Side-chain changes in a nanobody against a SnoaL-like domain protein from Actinomycetes

A lone glutamate, set on a strand among mostly apolar neighbours, is the most distinctive residue of the site studied here. It belongs to a SnoaL-like domain-containing protein from Actinomycetes, and the binder is a nanobody whose long CDR3 reaches the acid with a serine. All structures and binding effects below are computed, reasonable guesses from a prediction model at best, and none is measured.

Target: MTPREIFDRMCAQWLANQPTFTAELLADDVVIETPFAAPGRPTRIDGRQRVLEYTRASRAAFPVRFDDCRTIAVHDTADPDVIVVEYELAGTHTTTGLTATAPFIAVLRTRDGKLAHWREYQHTLAIAQAVGRP
Starting nanobody: QVQLVESGGGLVQAGGSLRLSCTASGYTGPFYLMAWYRQAPGKERELVAAIDLGGDTKYADSVKGRFTISRDNTKNTVSLQMDSLKPEDTAVYYCNAFNFGSSFGFFDDFWGQGTQVTVSS

Predicted complex (target, then binder):
Amino acid sequence: MTPREIFDRMCAQWLANQPTFTAELLADDVVIETPFAAPGRPTRIDGRQRVLEYTRASRAAFPVRFDDCRTIAVHDTADPDVIVVEYELAGTHTTTGLTATAPFIAVLRTRDGKLAHWREYQHTLAIAQAVGRP
Amino acid sequence: QVQLVESGGGLVQAGGSLRLSCTASGYTGPFYLMAWYRQAPGKERELVAAIDLGGDTKYADSVKGRFTISRDNTKNTVSLQMDSLKPEDTAVYYCNAFNFGSSFGFFDDFWGQGTQVTVSS
Repeated sequence: MTPREIFDRMCAQWLANQPTFTAELLADDVVIETPFAAPGRPTRIDGRQRVLEYTRASRAAFPVRFDDCRTIAVHDTADPDVIVVEYELAGTHTTTGLTATAPFIAVLRTRDGKLAHWREYQHTLAIAQAVGRP
Repeated sequence: QVQLVESGGGLVQAGGSLRLSCTASGYTGPFYLMAWYRQAPGKERELVAAIDLGGDTKYADSVKGRFTISRDNTKNTVSLQMDSLKPEDTAVYYCNAFNFGSSFGFFDDFWGQGTQVTVSS
């Protein structure tokens, strides 16, 4: 699978409200990173088994239903195994019914047709800035 | 350590008013969603009111027109103005703050310890 095809599969999982990653998608030594994670959350998860366990448990407990995935841009790099994606996820908080859209940037690396590295940035300040805009 | 601290609970006569307040500390950004829930003895916890960063609100049908939720995003504070109180509003009221943490289902969901509201007839 190409980096773009892997991203398309992840979008399909979000829209199906399924765990983002399937075992077949991941390299054995996959790394998932969230450098902007809130305090007390891991910023890095190493290995297919750990990634599957953690993200499946998190998705099962997650009180948000994704309604839309909008790709803003996909940037090819000089390395054909690496892309940068800009995207938005729209979702509904299941208890309150309130909706929101969250923007993301992620760096996606493949190896041998599998996801080897996913580094995702969610701009928490962008959520805060929505308050101050007329 | 993120902490939510509620205040403003107490005993009030039916038809009276109370204002609940909750402040989050130990968190550097505003929460996407802040809410009040309540639980009466022997009942399940229920949503009372919620407010997002943009000021959009949701209310339980039983409190519409009587309760008003508001937030101060600069202080990470959420408030609940409760007017025209009824004995059925008697419950422990819990502050809740929620943030969306990742596309893979990471999230922050923090709860206060609760504050008692008692409405006498």

Residues are numbered sequentially along each chain, not by an antibody scheme. The glutamate is target E120. In the starting model, binder S103 hydrogen-bonds to it through both backbone and side chain, and also packs against target W14. Around this serine, binder F98, F100, F104, F106 and F107 cover apolar target surface, while D108 forms a salt bridge with target R41. CDR1 and CDR2 lie mainly along target residues 93 to 102. Each mutant is compared with the incumbent, the best design so far, and its changes are carried forward only if it is predicted to bind better; a tie leaves the incumbent in place.

As long as L to M at position 53 (CDR2) and S to Y at position 103 (CDR3) are included, the binder is predicted to underperform the incumbent by a wide margin. S103 loses its hydrogen bonds to target W14 and E120, and Y103 packs only on T34. M53 trades I127 for L125. The bulk of tyrosine probably does not suit the serine's place, though the two changes are not separated.

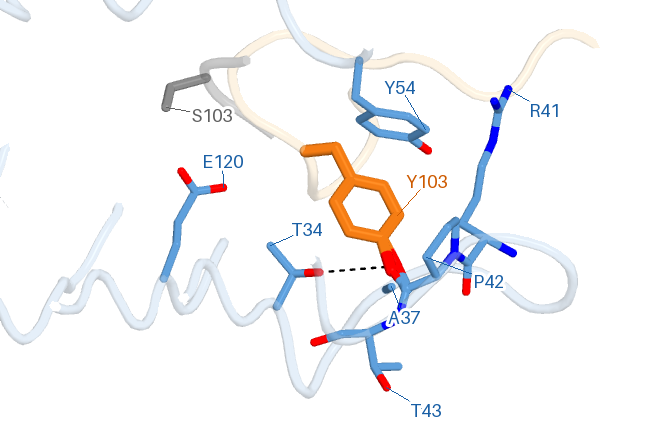
The S to Y change at position 103, with the new side chain in orange, the old one in gray from the earlier binder laid onto the new pose, and target residues including T34, R41, Y54 and E120 in blue. These views use one predicted model apiece and draw its polar contacts as dashes; some don't hold up in repeat predictions, and the text doesn't count them.

Our model suggests that L to I at position 33 (CDR1) and D to N at position 52 (CDR2) enhance recognition of the target, and this mutant becomes the incumbent. I33 still packs on target H93 and L98 but leaves T96. D52 only grazes the target, whereas the N52 side chain hydrogen-bonds to the backbone of T99 and packs on L98. Losing a negative charge beside a leucine plausibly helps, but the share of each change is unknown.

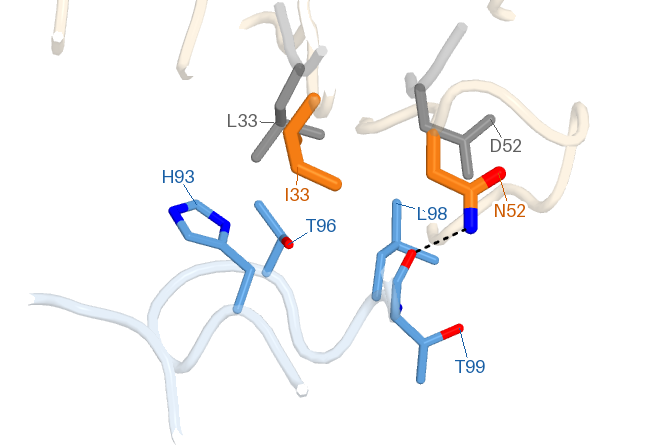
The L to I change at position 33 and the D to N change at position 52, beside target residues H93, T96, L98 and T99.

Following F to Y at position 98 and G to H at position 101, both in CDR3, the target is expected to be bound worse than by the incumbent. Y98 keeps every contact of F98, with target P63, V64 and H93. H101 gains packing on A38 and a backbone hydrogen bond to Q122. These contacts do not explain the loss.

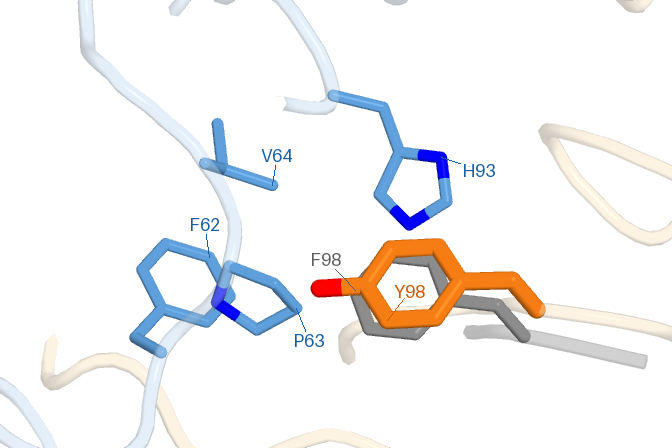
The F to Y change at position 98, beside target residues F62, P63, V64 and H93.

Here Y to R at position 32 (CDR1) and F to L at position 106 (CDR3) are predicted to keep binding steady. Y32 packs on target A100, A102, Q122 and I127 and hydrogen-bonds to Q122; R32 retains only A102 and bonds to the backbone of T101 instead. L106 keeps Y54 but loses P42, I45 and S58. One hydrogen bond replacing another may help to balance the account, as may new packing of binder I33 and F100 on A100.

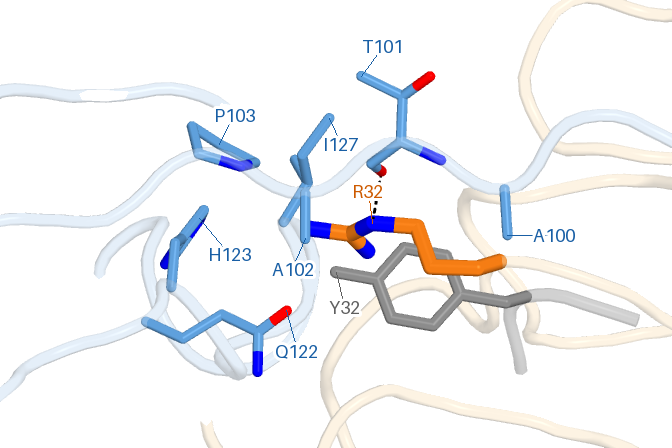
The Y to R change at position 32, beside target residues including A100, T101, A102, Q122 and I127.

With S to R at position 102 and S to M at position 103, neighbours in CDR3, the nanobody is expected to associate with the target less readily than the incumbent. R102 gains a salt bridge with target E120, a hydrogen bond to Y87 and packing on W14, F66, L89 and F104. M103 keeps the backbone bond to E120 but loses the one to W14 and the side-chain bond to E120. Methionine cannot replace that polar side-chain contact, which may outweigh what arginine adds.

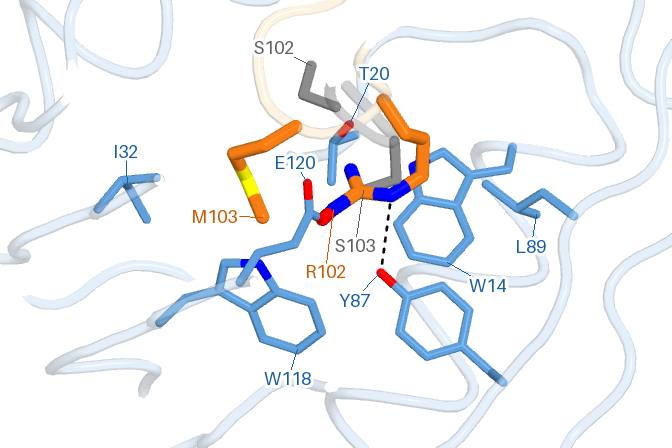
The S to R change at position 102 and the S to M change at position 103, beside target residues including W14, Y87, L89 and E120.

Under the mutant with F to W at position 100 and F to Y at position 107, both in CDR3, interaction with the target is predicted to be unaffected. W100 keeps target F62, F66 and A102, adds V64, L89, A100 and T101, and loses F104. Y107 retains the backbone bond to R41 and the packing of F107, and its side chain bonds to the backbone of A61. The added contacts bring no predicted gain, and nothing in them says why.

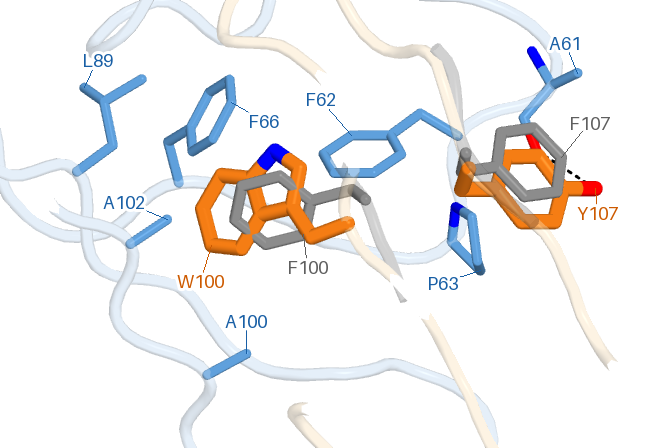
The F to W change at position 100 and the F to Y change at position 107, beside target residues including A61, F62, P63, F66 and L89.

As long as Y to W at position 32 and F to M at position 106 are included, the binder is predicted to track the incumbent closely. W32 packs on target A100 and T101 but gives up the hydrogen bond to Q122. M106 holds P42 and Y54 and loses I45 and S58. Both replacements are large and largely apolar, which may be enough for this surface.

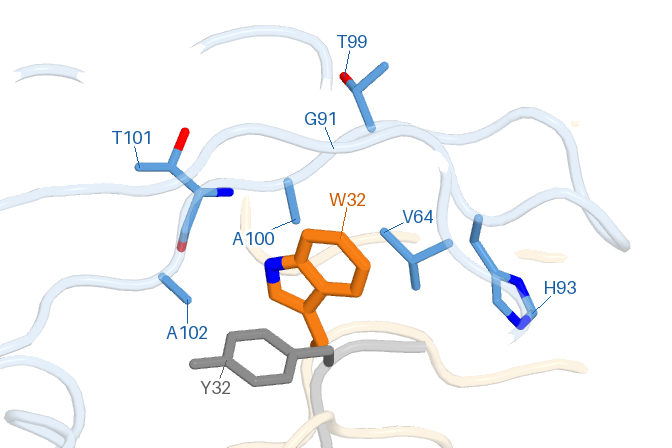
The Y to W change at position 32, beside target residues including H93, T99, A100, T101 and A102.

Our model suggests that Y to M at position 32 and L to I at position 53 enhance recognition of the target, and this mutant is the new incumbent. M32 keeps target A100 and A102 while dropping Q122 and I127. I53 has no steady contact, where L53 packs on I127 and V131. Binder F100, itself unchanged, gains A100 and T101. An apolar side chain at position 32 plausibly suits the alanines, but the contacts explain the gain only in part and do not divide it between the changes.

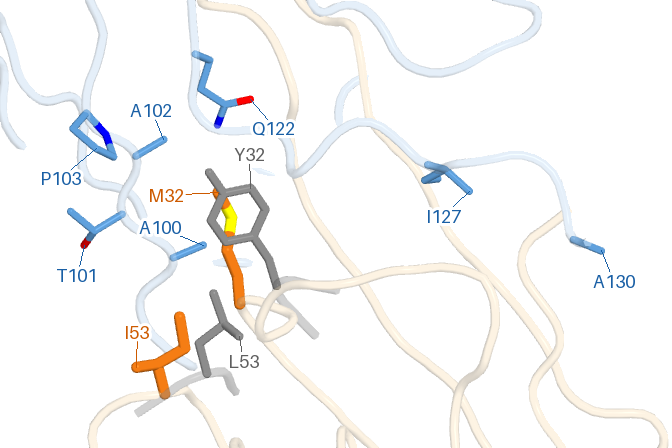
The Y to M change at position 32 and the L to I change at position 53, beside target residues including A100, A102, Q122 and I127.

Following F to W at position 100 and S to K at position 102, the target is expected to be bound worse than by the incumbent. W100 gains target L89 but loses T101 and F104. The K102 side chain hydrogen-bonds to T34 and to the backbone of P42, while S103 loses a backbone bond to T20. The same tryptophan is neutral beside Y107 in an earlier background, so suspicion falls on the lysine, without proof.

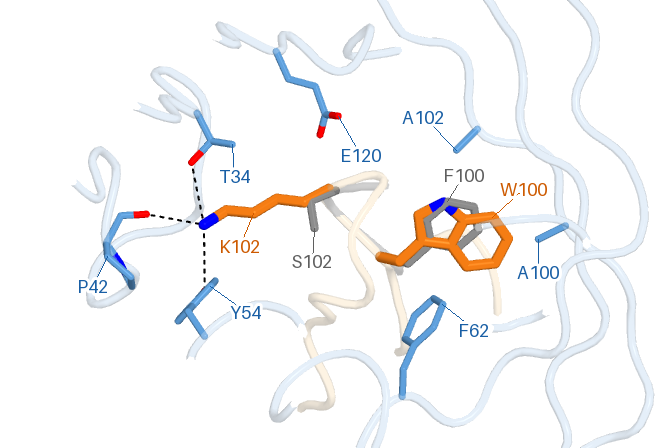
The F to W change at position 100 and the S to K change at position 102, beside target residues including T34, P42, F62, A100 and E120.

Here F to E at position 100 and F to M at position 104, both in CDR3, are predicted to lower binding greatly. E100 keeps target F62 and F66 but loses A100, T101, A102 and F104. M104 stays on F21, I32 and T55, swapping T34 for T20 and W118. A negative charge on such an apolar patch is the likelier burden, though the mutant does not isolate it.

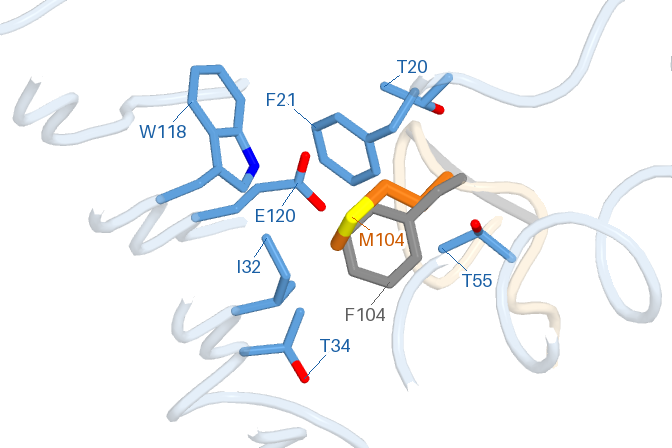
The F to M change at position 104, beside target residues including T20, F21, I32, T55 and W118.

With M to Y at position 32 and A to V at position 50 (CDR2), the nanobody is expected to associate with the target far less readily than the incumbent. Y32 recovers I127 and the hydrogen bond to Q122 but loses A100; V50 keeps T96 and adds L98. Meanwhile binder F100 loses F66, A100 and T101. That lost packing may account for part of the drop, whichever change causes it.

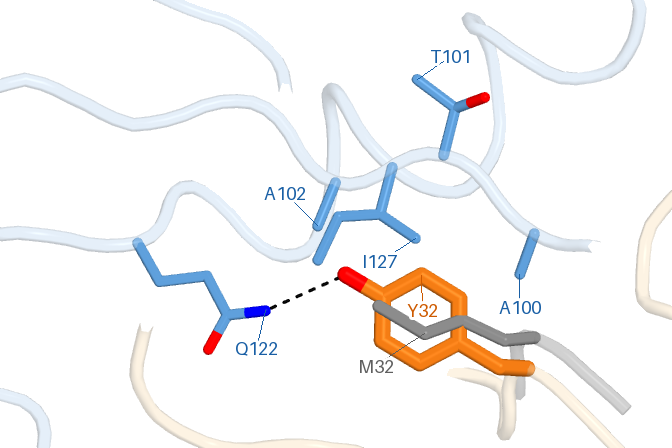
The M to Y change at position 32, beside target residues A100, T101, A102, Q122 and I127.

Under the mutant with F to L at position 104 and F to W at position 106, interaction with the target is predicted to be unaffected. L104 packs on target T20 and F21, without the I32, T34 and T55 contacts of F104. W106 keeps Y54 and reaches A37 and R41, but leaves T34, P42 and S58. Both side chains remain largely apolar, which may explain the small effect.

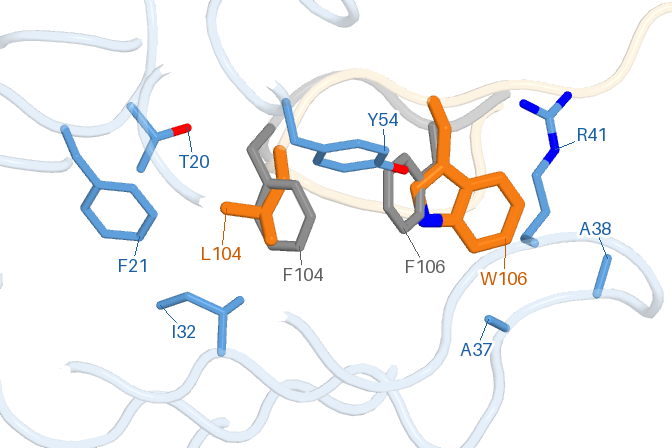
The F to L change at position 104 and the F to W change at position 106, beside target residues including T20, F21, A37, R41 and Y54.

As long as F to L at position 104 and F to Y at position 107 are included, the binder is predicted to track the incumbent closely. L104 holds target T20, F21 and T55. Y107 keeps the backbone bond to R41 and packing on F62 and P63, and its side chain bonds to the backbone of A61. That polar contact may offset some lost packing.

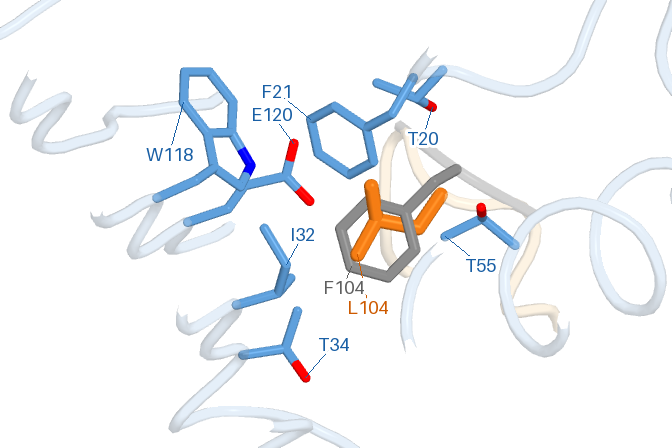
The F to L change at position 104, beside target residues including T20, F21, I32, T34 and T55.

Our model suggests that G to I at position 29 (CDR1) and F to L at position 104 do not affect recognition of the target. Position 29 has no steady contact before or after, so its silence is unsurprising. L104 again settles on target T20 and F21, and leucine's apolar character probably suffices there.

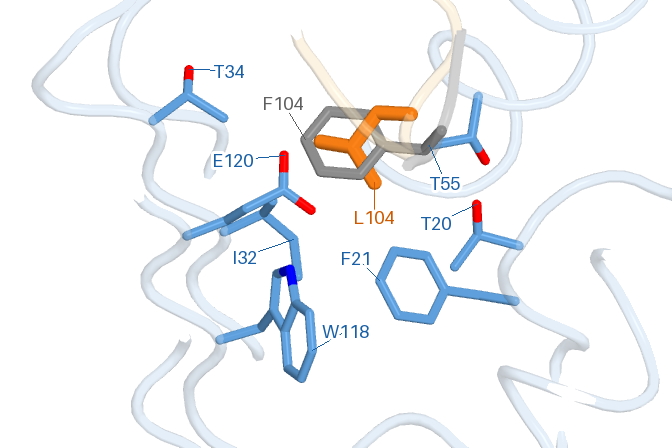
The F to L change at position 104, beside target residues including T20, F21, I32, T55 and W118.

Following F to Y at position 107 and D to E at position 109, both in CDR3, the target is expected to be bound as well as by the incumbent. Y107 keeps the backbone bond to target R41 and packing on F62 and P63, losing A61. Position 109 makes no steady contact either way, and its negative charge is preserved.

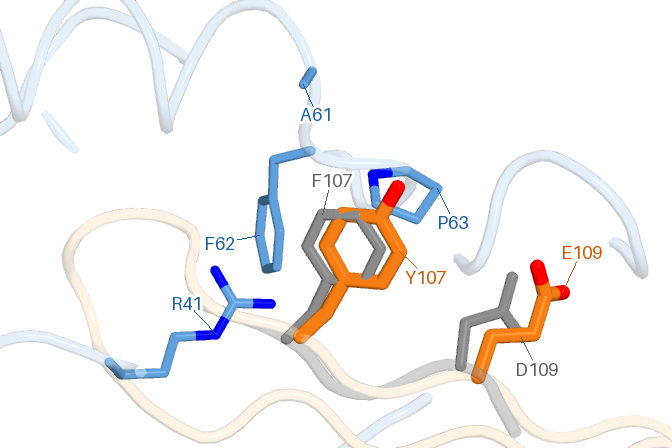
The F to Y change at position 107 and the D to E change at position 109, beside target residues R41, A61, F62 and P63.

Here G to T at position 101 and F to W at position 106 are predicted to raise binding, and the mutant becomes the incumbent. W106 packs on target T34, A37, R41, P42 and Y54 and hydrogen-bonds to Y54, losing only S58. T101 merely grazes Q122, and binder F100 gains L89. The wider aromatic side chain, with its polar group, plausibly helps; yet W106 beside L104 is only neutral, so the threonine may matter too.

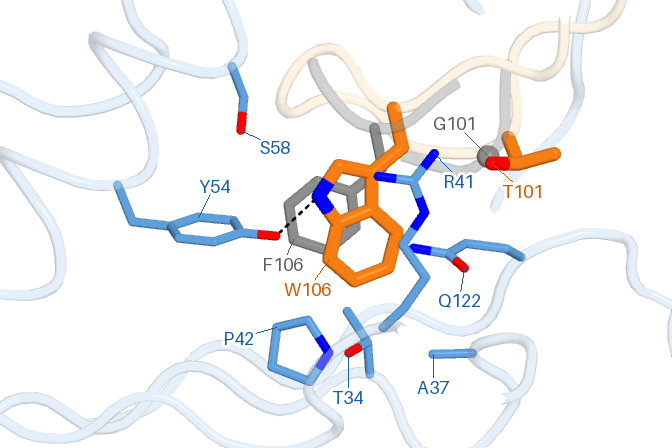
The G to T change at position 101 and the F to W change at position 106, beside target residues including T34, A37, R41, P42 and Y54.

With F to L at position 100 and S to M at position 102, the nanobody is expected to associate with the target far less readily than the incumbent. L100 keeps target F62, F66, A102 and F104 but loses L89, A100 and T101. M102 gains T34 and A37, while S103 loses its backbone bond to T20. Leucine is smaller than phenylalanine and has no ring, a likely handicap, though methionine may share the blame.

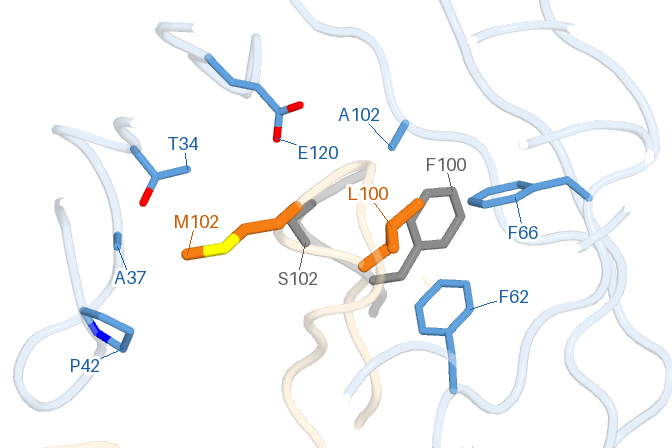
The F to L change at position 100 and the S to M change at position 102, beside target residues including T34, A37, F62, F66 and A102.

The incumbent with T101 and W106 is therefore the best design overall, predicted to bind far better than the starting nanobody. It carries I33, N52, M32, I53, T101 and W106.

Final nanobody: QVQLVESGGGLVQAGGSLRLSCTASGYTGPFMIMAWYRQAPGKERELVAAINIGGDTKYADSVKGRFTISRDNTKNTVSLQMDSLKPEDTAVYYCNAFNFTSSFGWFDDFWGQGTQVTVSS

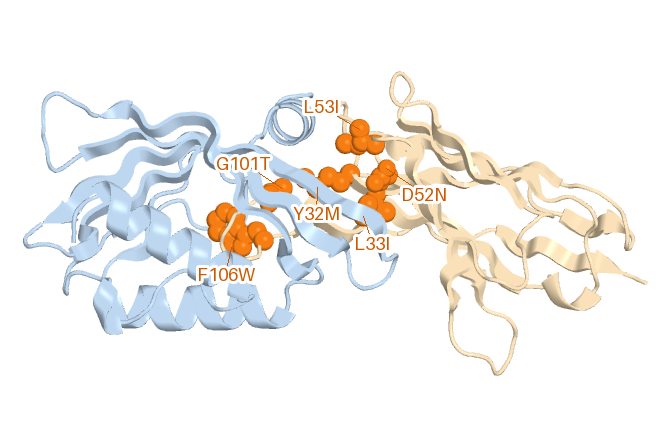
The whole final complex, with the target in pale blue, the binder in pale orange, and the side chains that differ from the start as orange spheres.

For this target, the predictions favor a CDR3 that is aromatic around a small polar centre. At position 103 they favor serine, which bonds to E120 and W14; the mutants with tyrosine or methionine there both fare worse, each with a second change. At position 100 they favor phenylalanine against F62, F66 and the strand alanines. Tryptophan is neutral in one pairing and worse in another, while the mutants carrying glutamate or leucine fall far behind. Phenylalanine also looks the safer choice at position 98.

Position 104 needs an apolar side chain, and leucine serves about as well as phenylalanine. Position 106 tolerates several apolar side chains, with tryptophan the most promising beside T101. Position 107 accepts phenylalanine or tyrosine. In CDR1 and CDR2, the predictions favor methionine at 32, isoleucine at 33 and asparagine at 52, though each arrives with a partner and none is proven alone.

What to avoid, on this evidence, is charge at position 100 and bulk at position 103. Replacing S102 with arginine, lysine or methionine also looks unwise, since every such mutant loses ground, albeit always alongside another change. New contacts alone are a poor guide: several mutants gain them and are still predicted to bind no better, or worse.